Scientist: The surface this antibody Fv covers belongs to a VOC family protein from Actinomycetota, and spans several strands, their neighbouring loops and the C-terminal tail.

The target is MTQTATPNPVTWFEIHSADPDRTKAFYGSVFGWTFDDSMPGYSMIDLGDGAPIGGGIAHNDNQYPNDAVFLVQVPDVAAALAAVTEHGGSVVAEQQQTPIGLTFGYAANPDGSVFGVWCPPAE

The starting design is VH: EVQLVESGGGLVQPGGSLRLSCAASGFTSSSANYHWVRQAPGKGLEWVASIYTGIGNTYYADSVKGRFTISADTSKNTAYLQMNSLRAEDTAVYYCARIKFEVGKGFHVSLAYWGQGTLVTVSS VL: DIQMTQSPSSLSASVGDRVTITCRASQDIYNSLAWYQQKPGKAPKLLIYSADRLASGVPSRFSGSRSGTDFTLTISSLQPEDFATYYCQQTSFDYPIWTFGQGTKVEIK

Backbone model:
């Protein structure tokens, strides 16, 4: 065992969908989820106060599978994606960023299972 | 404890220049984002400029775009506001502020950390 | 740009009163709204973030709520130290241009 620091936590999830309206209707009907649609192409999920994790629904533009992925919070998204490649995974989407510096990217493990990485903006 | 201290305010003639500084201490991140908010005498708060040092982005209110430049020296934990072509309307107390980022029902930012302000007076 | 319309511009109330201040966004901002208190000669102080979450160290008599694009700050039992001006602010993480309401001055009778 070589790690002396806290593991990078899973702190977000995403559902990628070619038909977000149908996806929202499904989860709303089954689990009572409600959604914030103020951002184009991305719906934040209101899971209520005290939910241990938050999530979103993203339109996949037919460029990604319909899937549900966890996102690992990392201090440096580009470095995390490089480490994925070094350990037999692959990069699905290189680092992207929001206007205030939230960064994210997507990868696959060696078996092809897709997950994300993200980093909050600096404070 | 976290602290923000502004300096560099003063009296300046219209058309003049002034450089404000904001020294930060007690923050643990090597990257930092800084925000300037001003308040004209007897008036409300107005956001002026922001710098996001990790990604290199800067943003400005329309009222100051082209005249003000925000910058930072991360090695000194200090942000700057270079104010050129000053006008009487720029007279205000200038606050430095930094955000707190929260995850809850989505992603949220708020100006949780404020300095004491530094007064800029633009007058003939 | 998102406009924040705050009302009333001022109000007077007695100690112990319930005080309500409102803020309306010109478009949907979900819960990306903060409330600040500013006393004369002092910097603003964060009271509420994410529309309804109390900032650390803020007394529980302060609360926030949202109904669509309408946001409310409530002081459940006004205290003498609550004399101040209150501001709302749009705080969206994906829109870097931030705007404040014009402020509400609360005066103690």
């Amino acid at each position: 065992m070589t790690q002396t620091a806290t593991p990078n936590p899973v702190t977000w999830f995403e559902i990628h969908s070619a038909d977000p309206d149908r996806t929202k209707a499904f989860y709303g009907s089954v689990f009572g989820w409600t959604f914030d649609d103020s951002m184009p192409g991305y719906s934040m999920i209101d899971l209520g106060d005290g939910a241990p994790i938050g999530g979103g629904i993203a339109h996949n533009d037919n460029q990604y599978p319909n899937d549900a992925v966890f996102l690992v919070q990392v201090p440096d998204v580009a470095a995390a994606l490089a480490a994925v490649t070094e350990h037999g995974g692959s990069v699905v989407a290189e680092q992207q960023q929001t206007p205030i510096g939230l960064t994210f990217g997507y990868a696959a493990n060696p078996d092809g299972s897709v997950f994300g990485v993200w980093c909050p903006p600096a404070e | 404890e976290v602290q923000l201290v502004e300096s560099g305010g003063g009296l300046v003639q219209p058309g003049g220049s002034l450089r404000l500084s904001c020294a930060a201490s007690g923050f643990t991140s090597s990257s930092a984002n800084y925000h300037w908010v001003r308040q004209a005498p007897g008036k409300g708060l107005e956001w002026v400029a922001s710098i996001y040092t990790g990604i290199g982005n800067t943003y400005y209110a329309d009222s100051v775009k082209g005249r003000f430049t925000i910058s930072a020296d991360t090695s000194k934990n200090t942000a700057y506001l270079q104010m050129n072509s000053l006008r009487a309307e720029d007279t205000a107390v200038y606050y430095c502020a930094r955000i707190k980022f929260e995850v809850g029902k989505g992603f949220h930012v708020s100006l949780a950390y404020w300095g004491q302000g530094t007064l800029v007076t633009v007058s003939s | 740009d998102i406009q924040m319309t705050q009302s009333p511009s001022s109000l007077s109330a007695s100690v112990g009163d319930r005080v309500t201040i409102t803020c309306r966004a010109s478009q949907d901002i979900y819960n990306s709204l903060a409330w600040y208190q500013q006393k004369p000669g002092k910097a603003p102080k964060l009271l509420i973030y994410s529309a309804d979450r109390l900032a650390s160290g803020v007394p529980s008599r302060f609360s926030g709520s949202r109904s669509g694009t309408d946001f409310t700050l409530t002081i459940s039992s006004l205290q003498p130290e609550d004399f101040a001006t209150y501001y709302c602010q749009q705080t969206s993480f994906d829109y870097p241009i931030w705007t404040f309401g014009q402020g509400t001055k609360v005066e103690i009778k």

Colleague: All structures and outcomes here are computed, with each effect coming from a comparison of predicted interfaces rather than a measurement. Numbering runs sequentially along each chain. Binder residues carry VH or VL, and unlabelled residues are the target's.

Scientist: The first candidate combines VH F101P and VL R53T. VH F101, in CDR-H3, rests against L102, W118, P120 and P121, and its backbone hydrogen-bonds to E123. VL R53 forms a salt bridge with D49. How would you describe the impact on binding?

Colleague: Strongly negative, most likely. No reliable pose emerges. Proline removes the aromatic ring and constrains the backbone, while threonine gives up the charge. Either could matter.

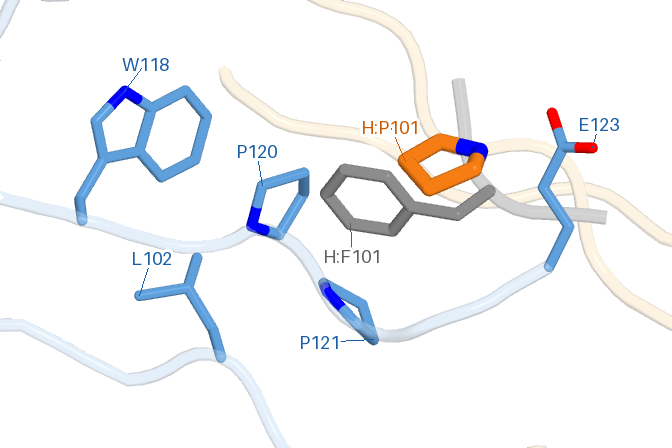
VH F101P near target L102, W118, P120, P121 and E123, with the old side chain gray, the new one orange and target residues blue. Only one of the repeated predictions is pictured each time, with dashes for its possible hydrogen bonds; the text follows the consensus of the predictions, so the two can differ.

Scientist: Next, VH F101H changes that same ring, and VH R98A replaces an arginine that lies against E123 and hydrogen-bonds to its backbone. Does this candidate bind less or more avidly than the running best?

Colleague: Far less avidly, by prediction, and its placement is uncertain. Changing both residues may loosen the hold on the target's tail.

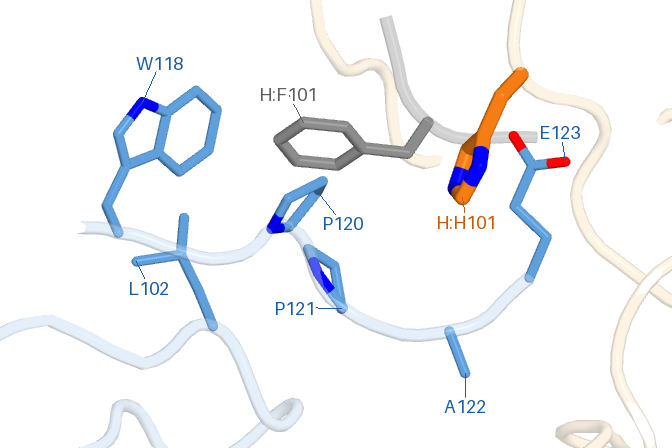
VH F101H, laid onto the earlier pose, near target L102, W118 and P120 through E123.

Scientist: VH Y52 in CDR-H2 touches I100, and VH I99 in CDR-H3 touches E123. Would VH Y52W with VH I99L disrupt binding?

Colleague: Yes, severely, in the prediction, which finds no convincing arrangement. A larger ring or different branching might fit poorly, but no contacts are available to confirm that.

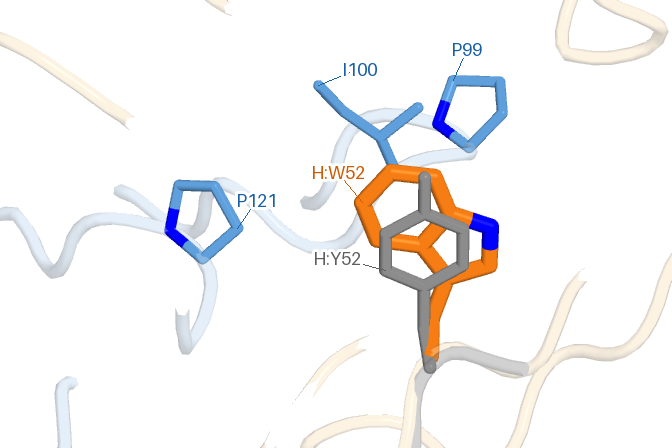
VH Y52W beside target P99, I100 and P121.

Scientist: VH N57 hydrogen-bonds to the backbone of P99, and VH F107 nestles among W12, M44, L102 and W118. What is the expected affinity change for VH N57H with VH F107Y?

Colleague: A large predicted decrease, with no dependable pose. Tyrosine's hydroxyl may be unwelcome in that hydrophobic patch, though the histidine could also be responsible.

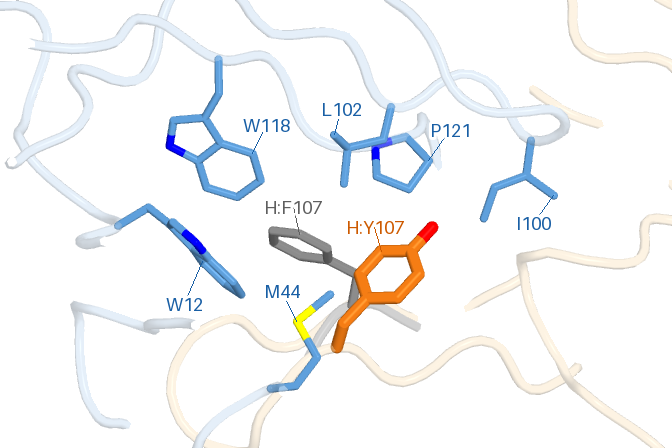
VH F107Y among target W12, M44, L102 and W118.

Scientist: I need a binder at least as good as the running best. VH F101L replaces the ring beside W118, and VL D94T changes a CDR-L3 residue touching M39. Does this candidate clear that bar?

Colleague: No, it is predicted to fall far short, and its position is unresolved. Proline, histidine and leucine at VH 101 all fare badly, suggesting that phenylalanine suits the tryptophan and prolines there. Each comes with another substitution, however, and we still have the starting design.

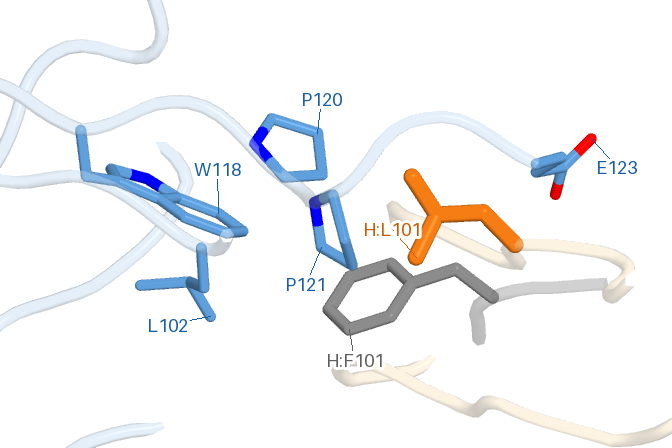
VH F101L, laid onto the earlier pose, near target L102, W118, P120 and P121.

Scientist: VH K105, in CDR-H3, makes a salt bridge with D49. How would you describe the impact of VH K105N alone?

Colleague: Positive, most likely, and it becomes the running best. Asparagine hydrogen-bonds to D46 and the backbone of L47 and G48, and rests against L47 and A51. VH G104 gains a backbone hydrogen bond with G54. The short amide seems to fit this loop well enough to outweigh losing the salt bridges to D49, including VL R53's, plus the VH N57 bond to P99 and the VH F101 contact with L102.

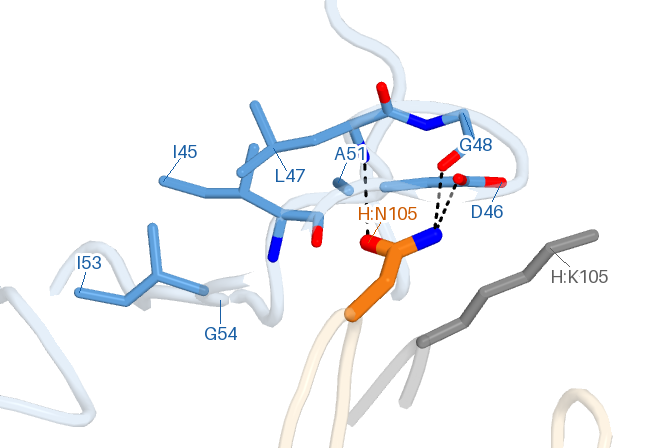
VH K105N beside target D46, L47, G48, A51 and G54.

Scientist: VH K100 only grazes E123, and VL I29 just brushes S38. With VH K100Y and VL I29L, is binding less or more avid?

Colleague: Much less avid, the prediction says. The tyrosine finds no lasting contact and the leucine stays marginal. The pose shifts, costing VH N105 its contact with L47 and VL Y30 a hydrogen bond to D46. Perhaps these peripheral residues help shape the binding loops.

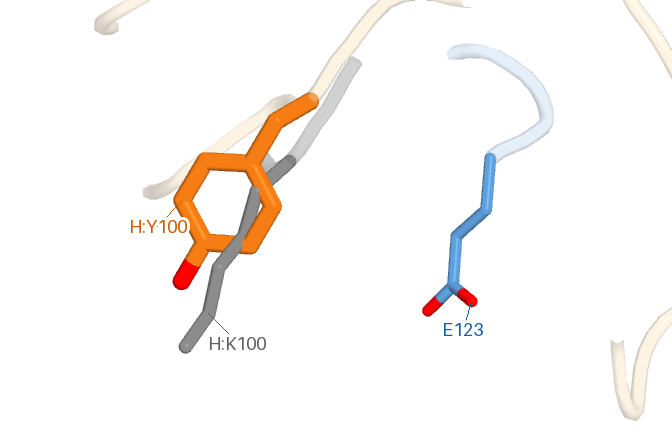
VH K100Y near target E123.

Scientist: VH N105 hydrogen-bonds along D46 to G48. Would VH N105V disrupt binding?

Colleague: Yes, predicted binding suffers badly. Valine touches only A51, and regaining the contacts of VL R53 with D49 and VH F101 with L102 does not compensate. Since this substitution comes alone and valine's side chain cannot hydrogen-bond, it points to the amide's bonds as important.

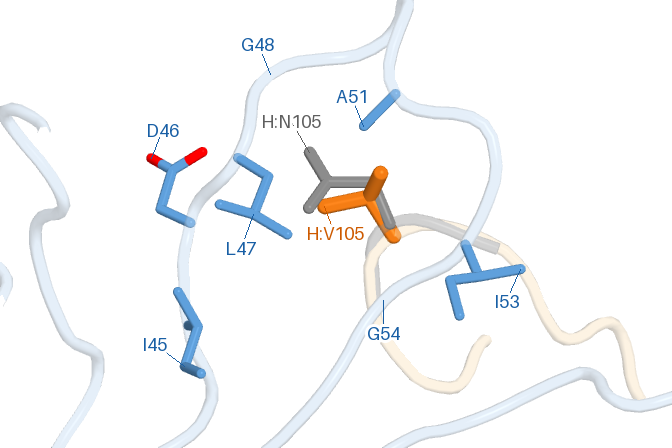
VH N105V beside target D46, L47, G48 and A51.

Scientist: VH N105R replaces that same amide, together with VL Y30S in CDR-L1, where tyrosine touches D36 and hydrogen-bonds to D46. What affinity change is expected?

Colleague: A steep predicted drop. Arginine merely leans on D46, serine bonds to D36 instead of D46, and VH G104 loses its bond to G54. The D49 salt bridge and the L102 contact return again, but the hydrogen bonds around D46 appear to matter more.

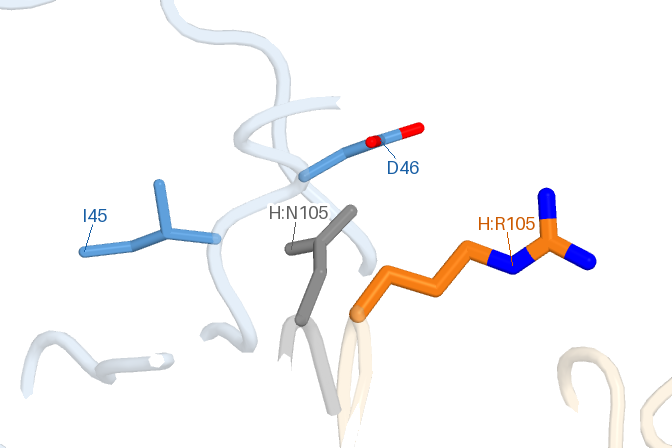
VH N105R near target I45 and D46, with the old binder laid onto the new pose.

Scientist: VH I55, in CDR-H2, lies against Q97 and G101, while VL D94 touches M39. Does VH I55V with VL D94W at least match the running best?

Colleague: Yes, it is predicted to surpass it, and both substitutions carry forward. Valine keeps the same partners, tryptophan reaches T98 as well as M39, and VH N57 recovers its bond to P99. A broad ring plausibly suits methionine better than a charged aspartate does, but the credit cannot be divided.

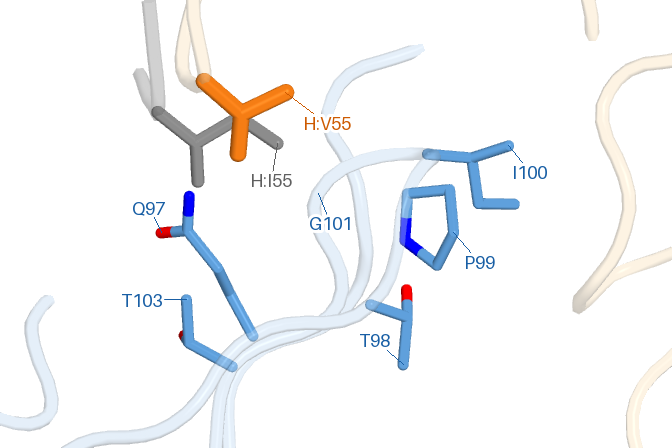
VH I55V beside target Q97, P99, I100 and G101.

Scientist: VH Y113, at the end of CDR-H3, hardly reaches E123. How would you describe the impact of VH Y113F?

Colleague: Negligible, most likely, so the tyrosine stays. Phenylalanine makes no persistent contact, and the hydroxyl seems to contribute little.

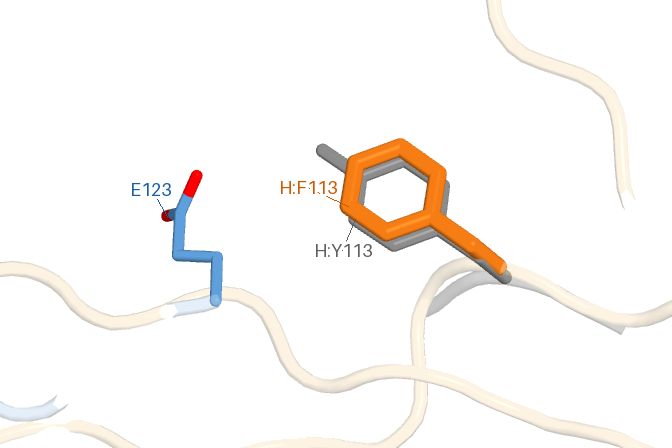
VH Y113F near target E123.

Scientist: Now VH A32S, where alanine skims A122 and E123, comes with VH N105W, replacing the amide bonded to D46 through G48. Less or more avid?

Colleague: Less avid, as modelled. Serine only skims A122. Tryptophan spreads over M44 through G48 without the amide's hydrogen bonds. VL Y30 gains packing against D46 and VL R53 regains D49, but VH N33 and VH R98 lose some of their hold on the tail. Broader coverage apparently fails to offset those losses.

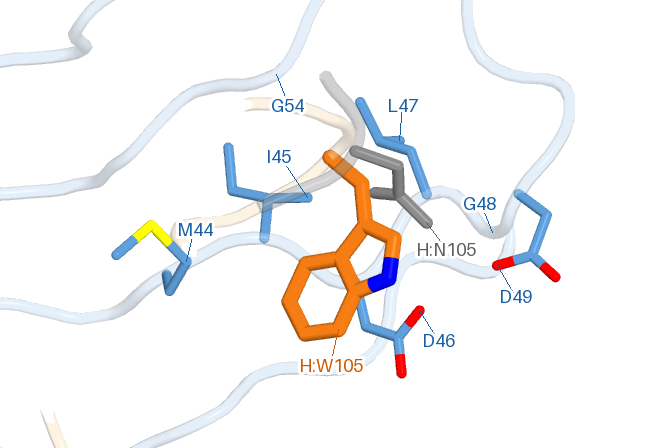
VH N105W along target M44 through D49.

Scientist: VH S31, in CDR-H1, lightly touches A122, and VH F107 sits among W12, M44, L102 and W118. Would VH S31K with VH F107M disrupt binding?

Colleague: No, the pair is predicted to enhance it, giving a new running best. Methionine keeps the same partners, and lysine only brushes P75, A122 and E123. A flexible hydrophobic chain may fit the patch better, or the positive charge may suit the acidic tail. The contacts don't settle it.

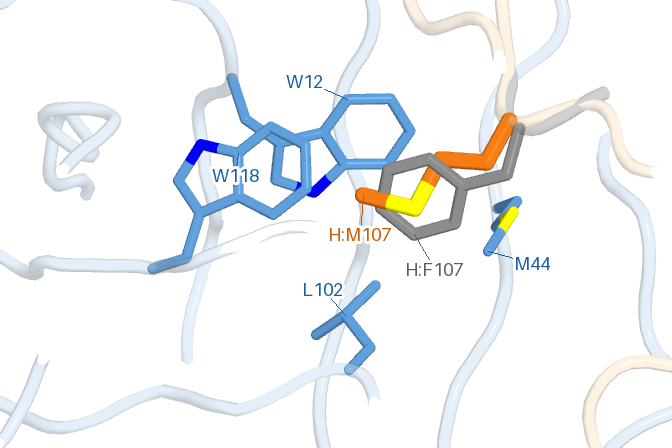
VH F107M among target W12, M44, L102 and W118.

Scientist: VH V109 rests on I100, while VL A55 has no regular target contact. What affinity change is expected for VH V109I with VL A55Q?

Colleague: None to speak of in the prediction, so neither is kept. Isoleucine only grazes I100 and P121, and glutamine finds no stable partner. The extra bulk seems to buy nothing.

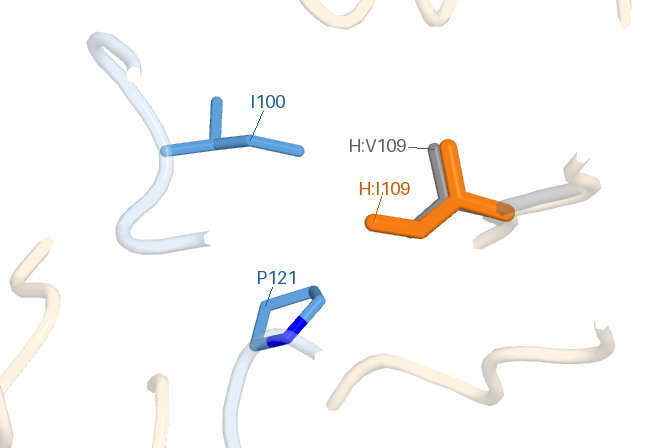
VH V109I near target I100 and P121.

Scientist: VH N105H replaces the amide bonded to D46 through G48, and VH V109A shortens the valine on I100. Does this candidate reach the level of the running best?

Colleague: No, it is predicted to fall far below. Histidine touches G48, D49 and A51 without those hydrogen bonds, and alanine lets go of I100. VH V103 loses W12, VH M107 loses M44, and VL D28 sits near the like-charged D36. Both the polar and hydrophobic contacts seem to suffer.

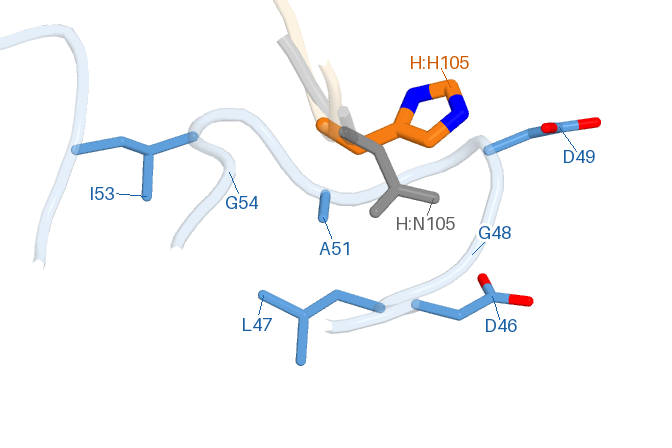
VH N105H beside target D46 through D49 and A51.

Scientist: Which design is best overall?

Colleague: The one carrying VH S31K, VH I55V, VH K105N, VH F107M and VL D94W. It is predicted to bind far better than the start, with a confidently modelled interface.

Its sequence is VH: EVQLVESGGGLVQPGGSLRLSCAASGFTSSKANYHWVRQAPGKGLEWVASIYTGVGNTYYADSVKGRFTISADTSKNTAYLQMNSLRAEDTAVYYCARIKFEVGNGMHVSLAYWGQGTLVTVSS VL: DIQMTQSPSSLSASVGDRVTITCRASQDIYNSLAWYQQKPGKAPKLLIYSADRLASGVPSRFSGSRSGTDFTLTISSLQPEDFATYYCQQTSFWYPIWTFGQGTKVEIK

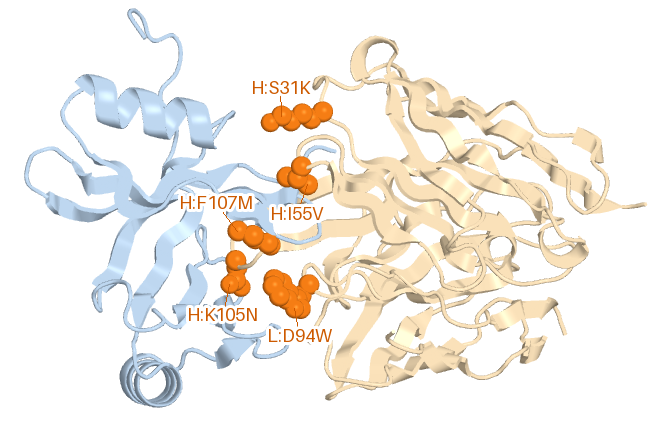
The final complex, with the target pale blue, the binder pale orange and side chains that differ from the start as orange spheres.

Scientist: So what does this target want from a binder?

Colleague: The clearest predicted preference is asparagine at VH 105, hydrogen-bonding to D46 and the following backbone, with VL Y30 also bonding to D46. The predictions favor hydrophobic side chains over the W12, M44, L102 and W118 patch, supplied by VH M107 and VH V103. They also favor keeping VH F101 against W118 and the tail's prolines, with VH N33 and VH R98 hydrogen-bonding to the tail's backbone.

Around P99 and I100, the favored design combines nonpolar contacts from VH Y52, VH V109, VL F93 and VL W94 with hydrogen bonds from VH N57 and VH Y59.

The predictions argue against trading the VH 105 amide for charge, bulk or a purely hydrophobic side chain, even when a salt bridge to D49 returns. On weaker evidence, from paired substitutions, they also discourage replacing VH F101 or putting tyrosine at VH 107.